The target is a FIST domain-containing protein from an Omnitrophica bacterium, possibly just one domain of it. The site considered here spans helices, strands and loops, and mixes charged side chains with aromatic and other nonpolar ones.

Target sequence: MVGKAPELDFMVDYEIRSARRYQRFVSMVMVGNDSVDEKFQAIFPDVVRDSDECFCTDKGAFVLMGETDGTGALIAIDRYKKFFEGSVDLRFGVASFPFDGNTAEELISTALRRFGQARNGEIGTVVTTG

Starting binder, an 88-residue minibinder: QEEEEEIRREFEENKDYYKEEIEELMERLDRQMSRANSSKRQHIKRLKRFLHKLLDELNEDDPDGEFIIDIMEQLRKMFPFVYNAIEN

Structure prediction before any mutation:
Amino acid sequence: MVGKAPELDFMVDYEIRSARRYQRFVSMVMVGNDSVDEKFQAIFPDVVRDSDECFCTDKGAFVLMGETDGTGALIAIDRYKKFFEGSVDLRFGVASFPFDGNTAEELISTALRRFGQARNGEIGTVVTTG
Amino acid sequence: QEEEEEIRREFEENKDYYKEEIEELMERLDRQMSRANSSKRQHIKRLKRFLHKLLDELNEDDPDGEFIIDIMEQLRKMFPFVYNAIEN
């Protein structure tokens, strides 16, 4: 899944290079559930804001959020929770540049690891640390 | 190496021209987005992200030539039609 989408690594790397140069933040959010859901896959790309980029996966989606720190990511996550309330059970893992990593690999792997931790929690769990 | 330096110099010496070209292209892409299906909208969003990075760098007092070259290479590979429009 992760690391098998060359465009994901690629786009995240370019976003980090831009953020480093202009002293901005980037957030990555892994959102999803334990199983593939065709309804989620069909709808979620249209829920993501035009300024954010969605990369669908077998467990949900990665969302790349340029110029967005961890607080901004939580605001977006709250909107996702509200949109899917009662429909799809979601959990979230968040990683933000520069606090959680300095490379695409570090951000992506951290968001995915935190998503894995969130899967052990209640519906709606958001993991932003660890 | 000499080709990279020539490209860097071309963008530095003509940055106002390229900024205007990129801005016009972004406006055309916005119009295309209003008519696009979901797949094409995602493609356009990615293209605009690269163009915005190029525009940001061209607005710097001391542009990073290697960053510009990297962006132009990605545009050439993934969006060859757009690359040619910028160069024209």

Every structure and binding outcome here is a computed prediction, and none has been measured in the laboratory. Substitutions are always in the binder, and each design is compared with the parent, meaning the best design so far. The starting binder has no reliably predicted placement on the target, so its contacts are unknown.

## Design 1: R46K, E60Q, D70E

These substitutions fall in the binder's second helix, a loop and the third helix, respectively. Is the variant predicted to bind more tightly or more loosely than the parent?

Result: Neither; predicted binding is about the same. The placement remains uncertain, so no contacts can be assigned to these conservative changes. The parent stays.

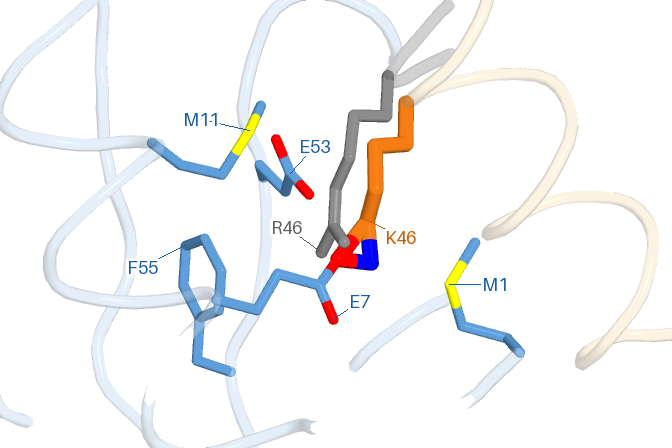
R46K near the target's Glu7, Met11, Glu53 and Phe55, with the old side chain gray, the new one orange and target residues blue. Each close-up shows one of several predicted models, with close polar atoms joined by dashes; the text follows the consensus of the predictions, so the two can differ.

## Design 2: K45M, K53I, Q74L

Two lysines in the second helix and a glutamine in the third, all without known partners, become nonpolar. Is the predicted effect on affinity enhancing, neutral or detrimental?

Result: Detrimental, in the prediction. The added hydrophobic surface yields no dependable docking, and no contacts explain the decline.

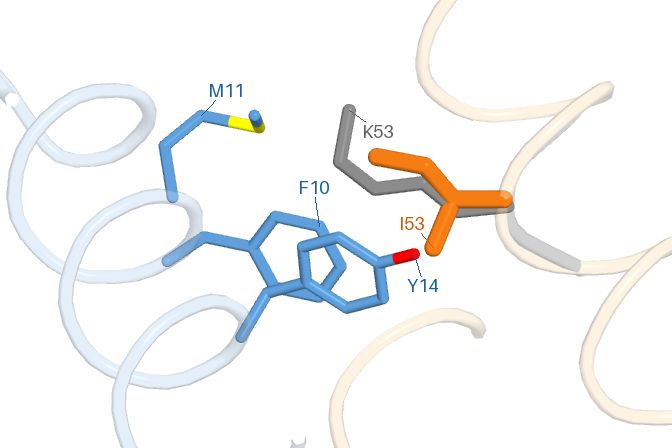
K53I near the target's Phe10, Met11 and Tyr14, with the old binder laid onto the new pose.

## Design 3: R46M

The binder's Arg46, in the second helix, gives way to a flexible, uncharged methionine. Is predicted binding lost?

Result: Yes, it declines. The placement is still unresolved. Since lysine was tolerated in design 1, the positive charge may matter.

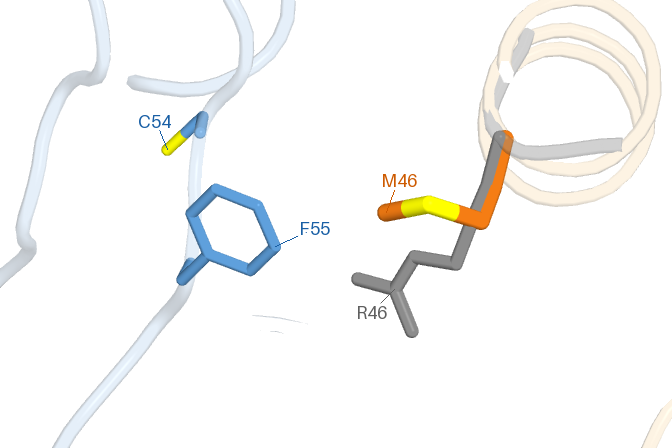
R46M near the target's Cys54 and Phe55, with the old binder laid onto the new pose.

## Design 4: R46L

The same arginine becomes a branched, nonpolar leucine. Does this raise predicted binding?

Result: It doesn't; it lowers it. Again there are no trustworthy contacts, but both nonpolar replacements fare worse, which suggests that position 46 prefers a charge.

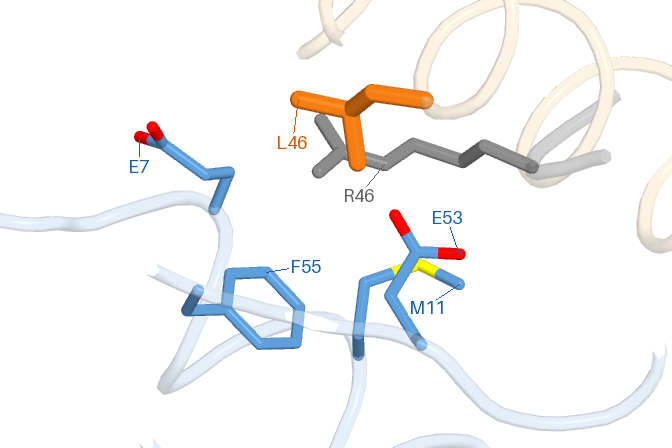
R46L near the target's Glu7, Met11, Glu53 and Phe55.

## Design 5: Q42V, F50A, F67I

The second helix trades a glutamine for valine, and the second and third helices each give up a phenylalanine. None has known contacts. For someone choosing what to order, is this variant predicted to bind better or worse?

Result: Worse; predicted binding drops. Removing aromatic surface could be the cause, but the docking is uncertain and no substitution is tested alone.

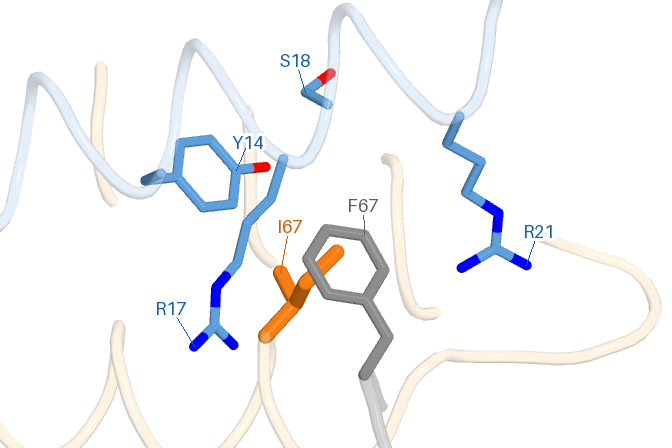
F67I near the target's Tyr14, Arg17, Ser18 and Arg21.

## Design 6: D56R, F67E, M78A

A charge is reversed in the second helix, while the third gains an acid and loses a methionine. The old residues have no assigned partners. Is modelled binding tighter or looser?

Result: Neither; it is about level. The binder's Glu67 forms a salt bridge with the target's Arg17, and Ala78 rests against the target's Phe10, while Arg56 finds no consistent partner. These plausible contacts bring no net gain, and the parent stays.

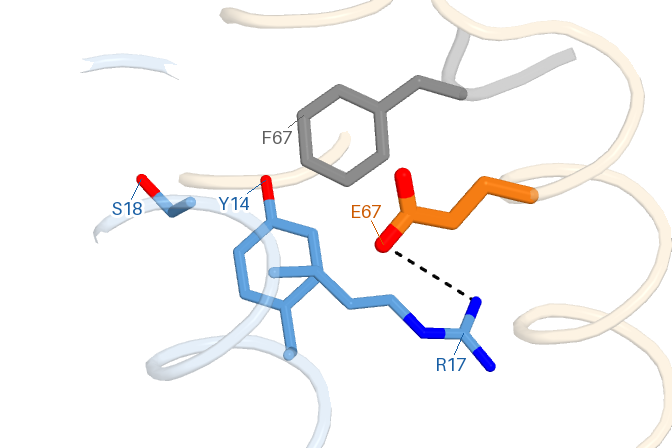
F67E near the target's Tyr14, Arg17 and Ser18.

## Design 7: K45R, E57V, F67H

In the second helix, one base replaces another and an acid becomes valine; in the third, phenylalanine becomes histidine. The old contacts are unknown. How should the predicted effect on affinity be classified?

Result: Detrimental, as modelled. With no settled placement, the cause cannot be traced.

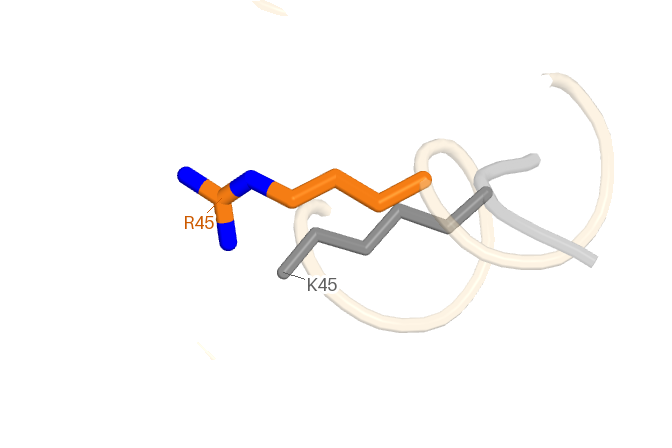
K45R, with the old binder laid onto the new pose and no target residue close enough to draw.

## Design 8: E60I

The binder's Glu60, a loop residue with no known partner, becomes isoleucine. Does predicted binding fall?

Result: No, it rises greatly. The binder now takes a defined position, yet Ile60 only grazes the target's Tyr22, too little to explain the gain. Charge removal alone seems insufficient, because E60Q brought no improvement in design 1, albeit with other changes. Isoleucine may instead favor a loop shape that positions the helices. This design becomes the parent.

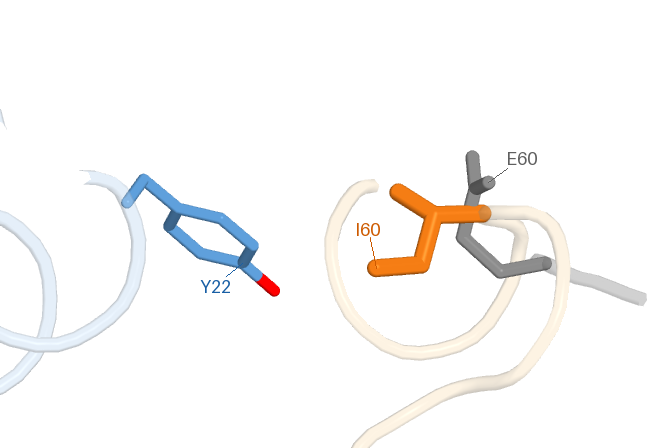
E60I near the target's Tyr22, with the old binder laid onto the new pose.

## Design 9: M78F

The binder's Met78, in the third helix, lies against the target's Glu7 and Phe10. Does phenylalanine here raise predicted binding?

Result: It doesn't; it lowers it sharply. Phe78 keeps Glu7 but loses Phe10, and the binder shifts. Its Arg46 loses the target's Cys54 backbone and Phe55, and its Phe50 leaves Phe10. New contacts with the target's Asp46 and Asp50 do not compensate. The rigid ring probably fits poorly where methionine can bend.

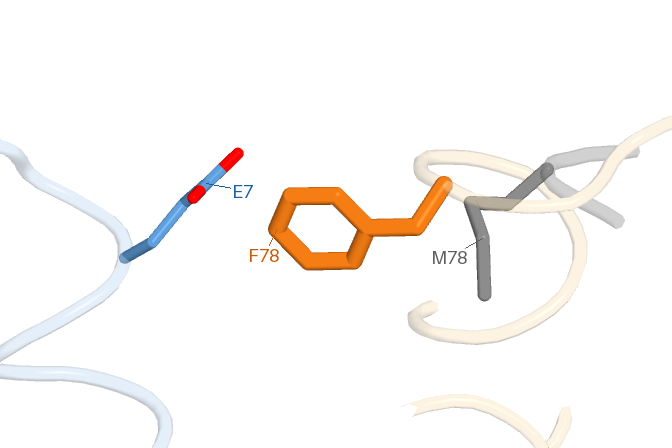
M78F near the target's Glu7, with the old binder laid onto the new pose.

## Design 10: Q42H, L47N, F81I

In the binder's second helix, Gln42 brushes the target's Pro45 and Asp46, and Leu47 brushes the target's Met11. Phe81, in the third helix, has no lasting contact. Is the variant a better or worse prospect for binding?

Result: Better; predicted binding improves. His42 sits against the target's Pro45, Asn47 hydrogen-bonds to its Glu7, and Ile81 meets its Pro6. The binder's Ile71 and Val82 also reach the target's Phe10 and Glu7, respectively. Firmer contacts replacing marginal ones probably account for the gain, though the credit cannot be divided. All three substitutions carry forward.

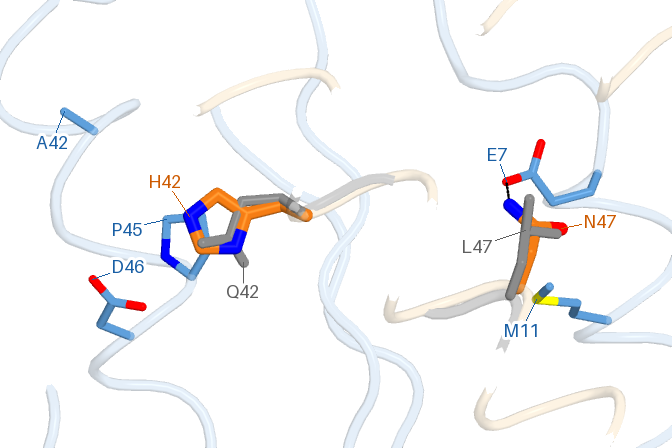
Q42H and L47N near the target's Glu7, Met11, Pro45 and Asp46.

## Design 11: E57D

The binder's Glu57, in the second helix, hydrogen-bonds to the target's Tyr22. With the shorter aspartate, is predicted binding tighter or looser?

Result: Much looser, by prediction. Asp57 bonds to the target's Tyr14 instead. The binder's Asp64 loses the target's Arg21, and its Phe67 loses Tyr14 and Arg17, although its Gln74 gains Asp13, Tyr14 and Arg17. In this parent, the switch of partner seems to disturb neighboring contacts.

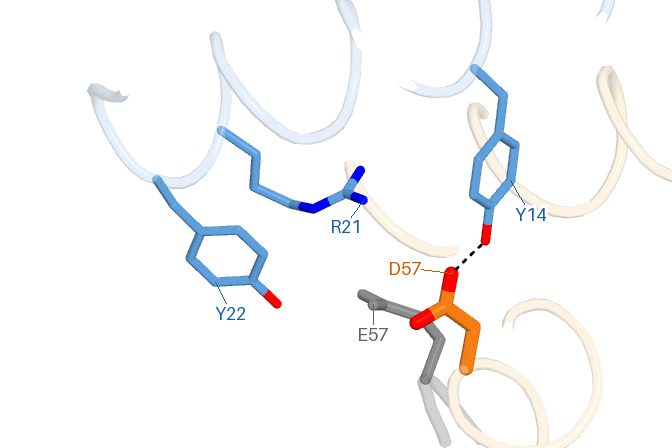
E57D near the target's Tyr14, Arg21 and Tyr22.

## Design 12: L54R, L75V, M78V

The binder's Leu54, in the second helix, contacts the target's Tyr14. In the third helix, Leu75 and Met78 meet the target's Phe10, and Met78 also touches its Glu7. Is the computed effect enhancing, neutral or detrimental?

Result: Strongly detrimental in the computation, and the binder no longer docks reliably. Adding a charge and shortening two side chains probably spoils the nonpolar surface facing the target's rings.

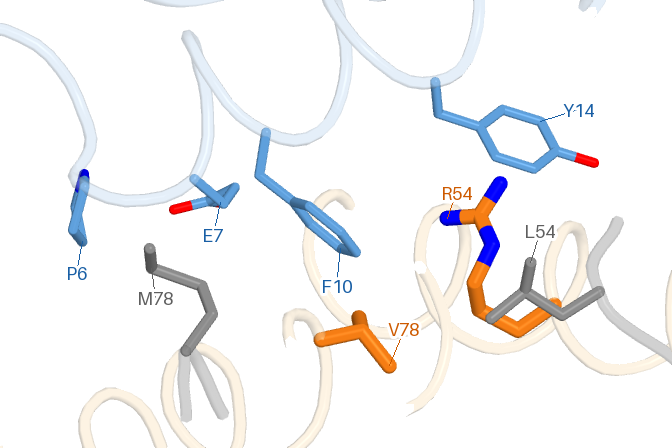
M78V and L54R near the target's Pro6, Glu7, Phe10 and Tyr14, with the variant laid onto the earlier design's pose.

## Design 13: R46T, F50Y, I81V

The binder's Arg46 forms a salt bridge with the target's Glu7, hydrogen-bonds to its Cys54 backbone and lies along its Met11, Glu53 and Phe55. The binder's Phe50 covers the target's Phe10, Met11 and Tyr14, and Ile81 touches its Pro6. Is predicted binding lost?

Result: Yes, it declines. Thr46 keeps Met11 and hydrogen-bonds to Glu53, but gives up the salt bridge and backbone bond. Tyr50 leaves Phe10, reaches Glu53 and bonds to the target's Glu15, while Val81 retains Pro6. The new bonds probably cannot replace arginine's reach and charge.

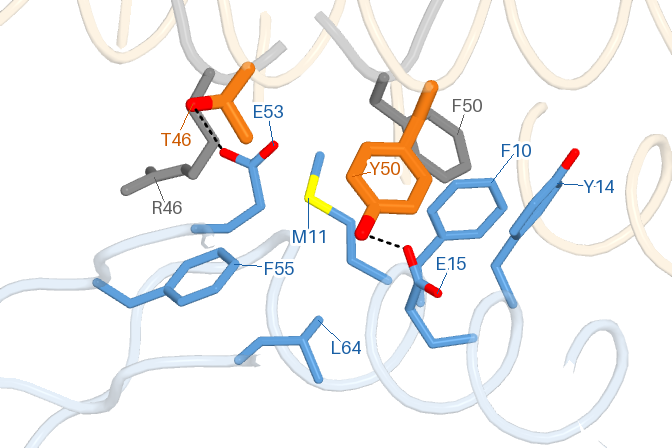
F50Y and R46T near the target's Phe10, Met11, Tyr14, Glu15, Glu53 and Phe55.

## Design 14: R46Q, N47Q, F50N

These second-helix positions all become neutral amides. In the parent, Arg46 links the target's Glu7 to its strand residues, Asn47 bonds to Glu7, and Phe50 covers the target's Phe10, Met11 and Tyr14. Does predicted binding rise?

Result: It doesn't; it falls steeply, and the placement becomes uncertain. Losing a charged anchor and an aromatic contact together is a likely reason.

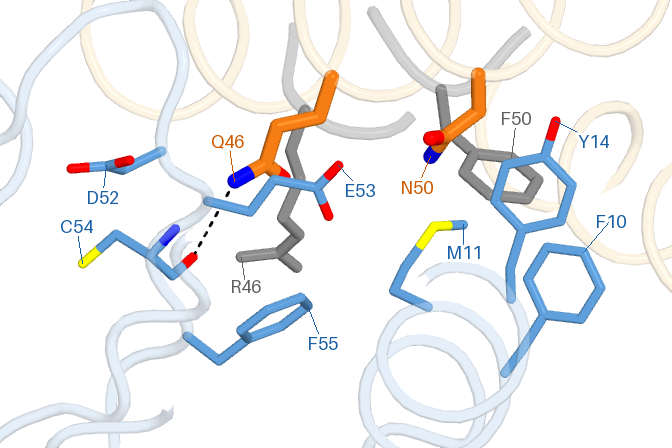
R46Q and F50N near the target's Phe10, Met11, Tyr14, Glu53, Cys54 and Phe55.

## Design 15: H43K, E57D, A85V

In the binder's second helix, His43 hydrogen-bonds to the target's Glu7, and Glu57 to its Tyr22. Ala85, in the third helix, touches the target's Pro6. Would this variant be expected to bind better or worse?

Result: Better; predicted binding improves. Asp57 again bonds to the target's Tyr14, while Lys43 and Val85 have no persistent partners. The binder shifts: its His42 now bonds to the target's Asp46, and its Phe50 trades Phe10 for the target's Glu15. As in design 11, the binder's Asp64 loses Arg21 and its Phe67 loses Tyr14.

E57D alone was strongly unfavorable, so the accompanying substitutions may permit a position that accommodates it, though their contacts do not show how. All three carry forward.

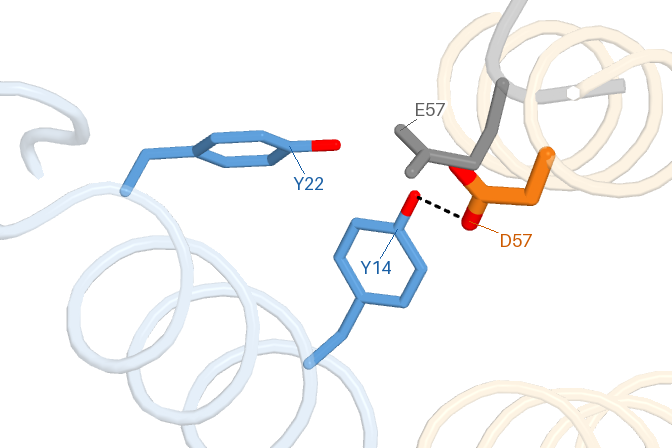
E57D near the target's Tyr14 and Tyr22.

## Design 16: R46M, N47M, E73Q

The binder's Arg46 still joins the target's Glu7 and Cys54 backbone, and Asn47 bonds to Glu7. Glu73, in the third helix, pairs with the target's Arg17. Is the variant predicted to bind more tightly or more loosely?

Result: Far more loosely, in the model. Met46 keeps the packing against the target's Met11, Glu53 and Phe55 but none of the polar bonds. Met47 only skims Met11, and Gln73 has no stable partner. The binder shifts, and its His42 leaves the target's Asp46. Packing alone apparently cannot replace the lost salt bridges and hydrogen bonds.

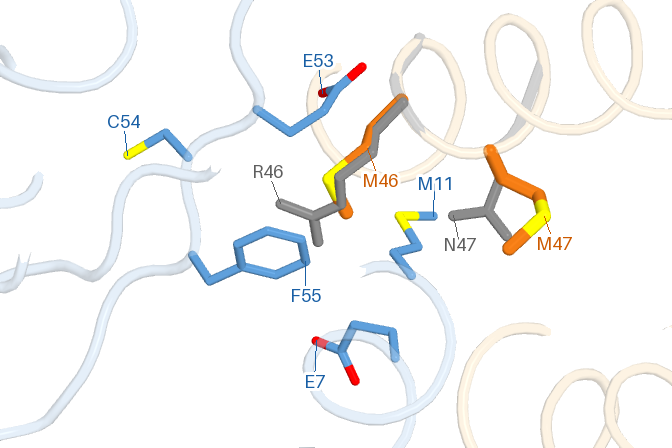
R46M and N47M near the target's Glu7, Met11, Glu53, Cys54 and Phe55.

## Design 17: R46Y, R49Y, E73Q

The binder's Arg46, Arg49 and Glu73 form salt bridges with the target's Glu7, Glu53 and Arg17, respectively. How does replacing them affect predicted affinity?

Result: The predicted effect is strongly detrimental. Tyr46 hydrogen-bonds to the target's Glu15, Tyr49 rests on its Ser51, and Gln73 hydrogen-bonds to its Arg17. The binder moves, breaking the bonds from its His42 to the target's Asp46 and from its Asn47 to Glu7. Neutral contacts, even with a new salt bridge from the binder's Arg41 to Asp46, seem a poor substitute for the original charge pairs.

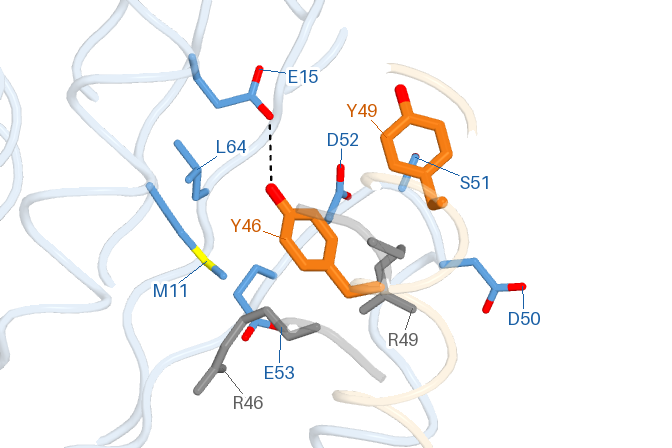
R46Y and R49Y near the target's Met11, Glu15, Ser51, Asp52 and Glu53.

## What the target wants

The best design overall is design 15, which carries Q42H, H43K, L47N, E57D, E60I, F81I and A85V. It is predicted to bind far better than the starting binder, with a confidently modelled interface.

Final sequence: QEEEEEIRREFEENKDYYKEEIEELMERLDRQMSRANSSKRHKIKRNKRFLHKLLDDLNIDDPDGEFIIDIMEQLRKMFPIVYNVIEN

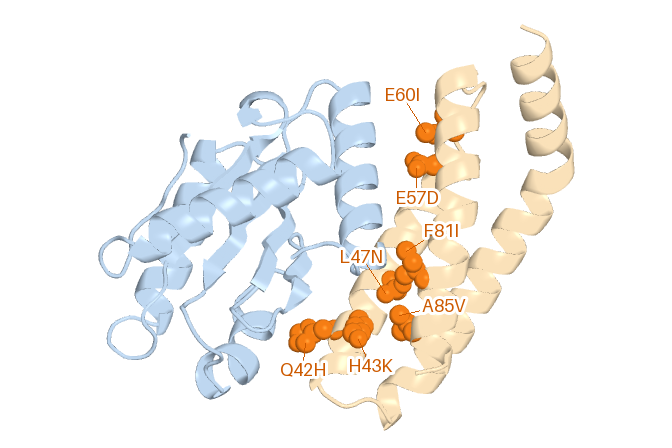
The final complex, with the target pale blue, the binder pale orange and side chains that differ from the start shown as orange spheres.

The predictions favor a nonpolar center ringed by matched charges. The binder's Phe50 and Leu54 cover the target's Tyr14, with Phe50 also on Met11, while its Met78 and Ile81 meet the target's Phe10. The binder's Gln74 and Lys77 add to this packing.

Along the second helix, the favored side chains answer the target's acids. Arg46 pairs with Glu7 and also reaches the Cys54 backbone, Arg49 pairs with Glu53, and Lys53 with Glu15. His42 and Asn47 hydrogen-bond to the target's Asp46 and Glu7. The third helix supplies the opposite charge: Asp70 and Glu73 pair with the target's Arg17, and Asp70 also with its Arg21, against which the binder's Phe67 rests. Several of these positions are never varied alone, so their roles are inferred from the modelled contacts.

Away from the main contacts, isoleucine is favored at binder position 60, while aspartate at 57 is favored only together with H43K and A85V. The predictions argue against an uncharged residue at 46, phenylalanine at 78, and combinations that remove the salt bridges or make the central nonpolar residues smaller and more polar.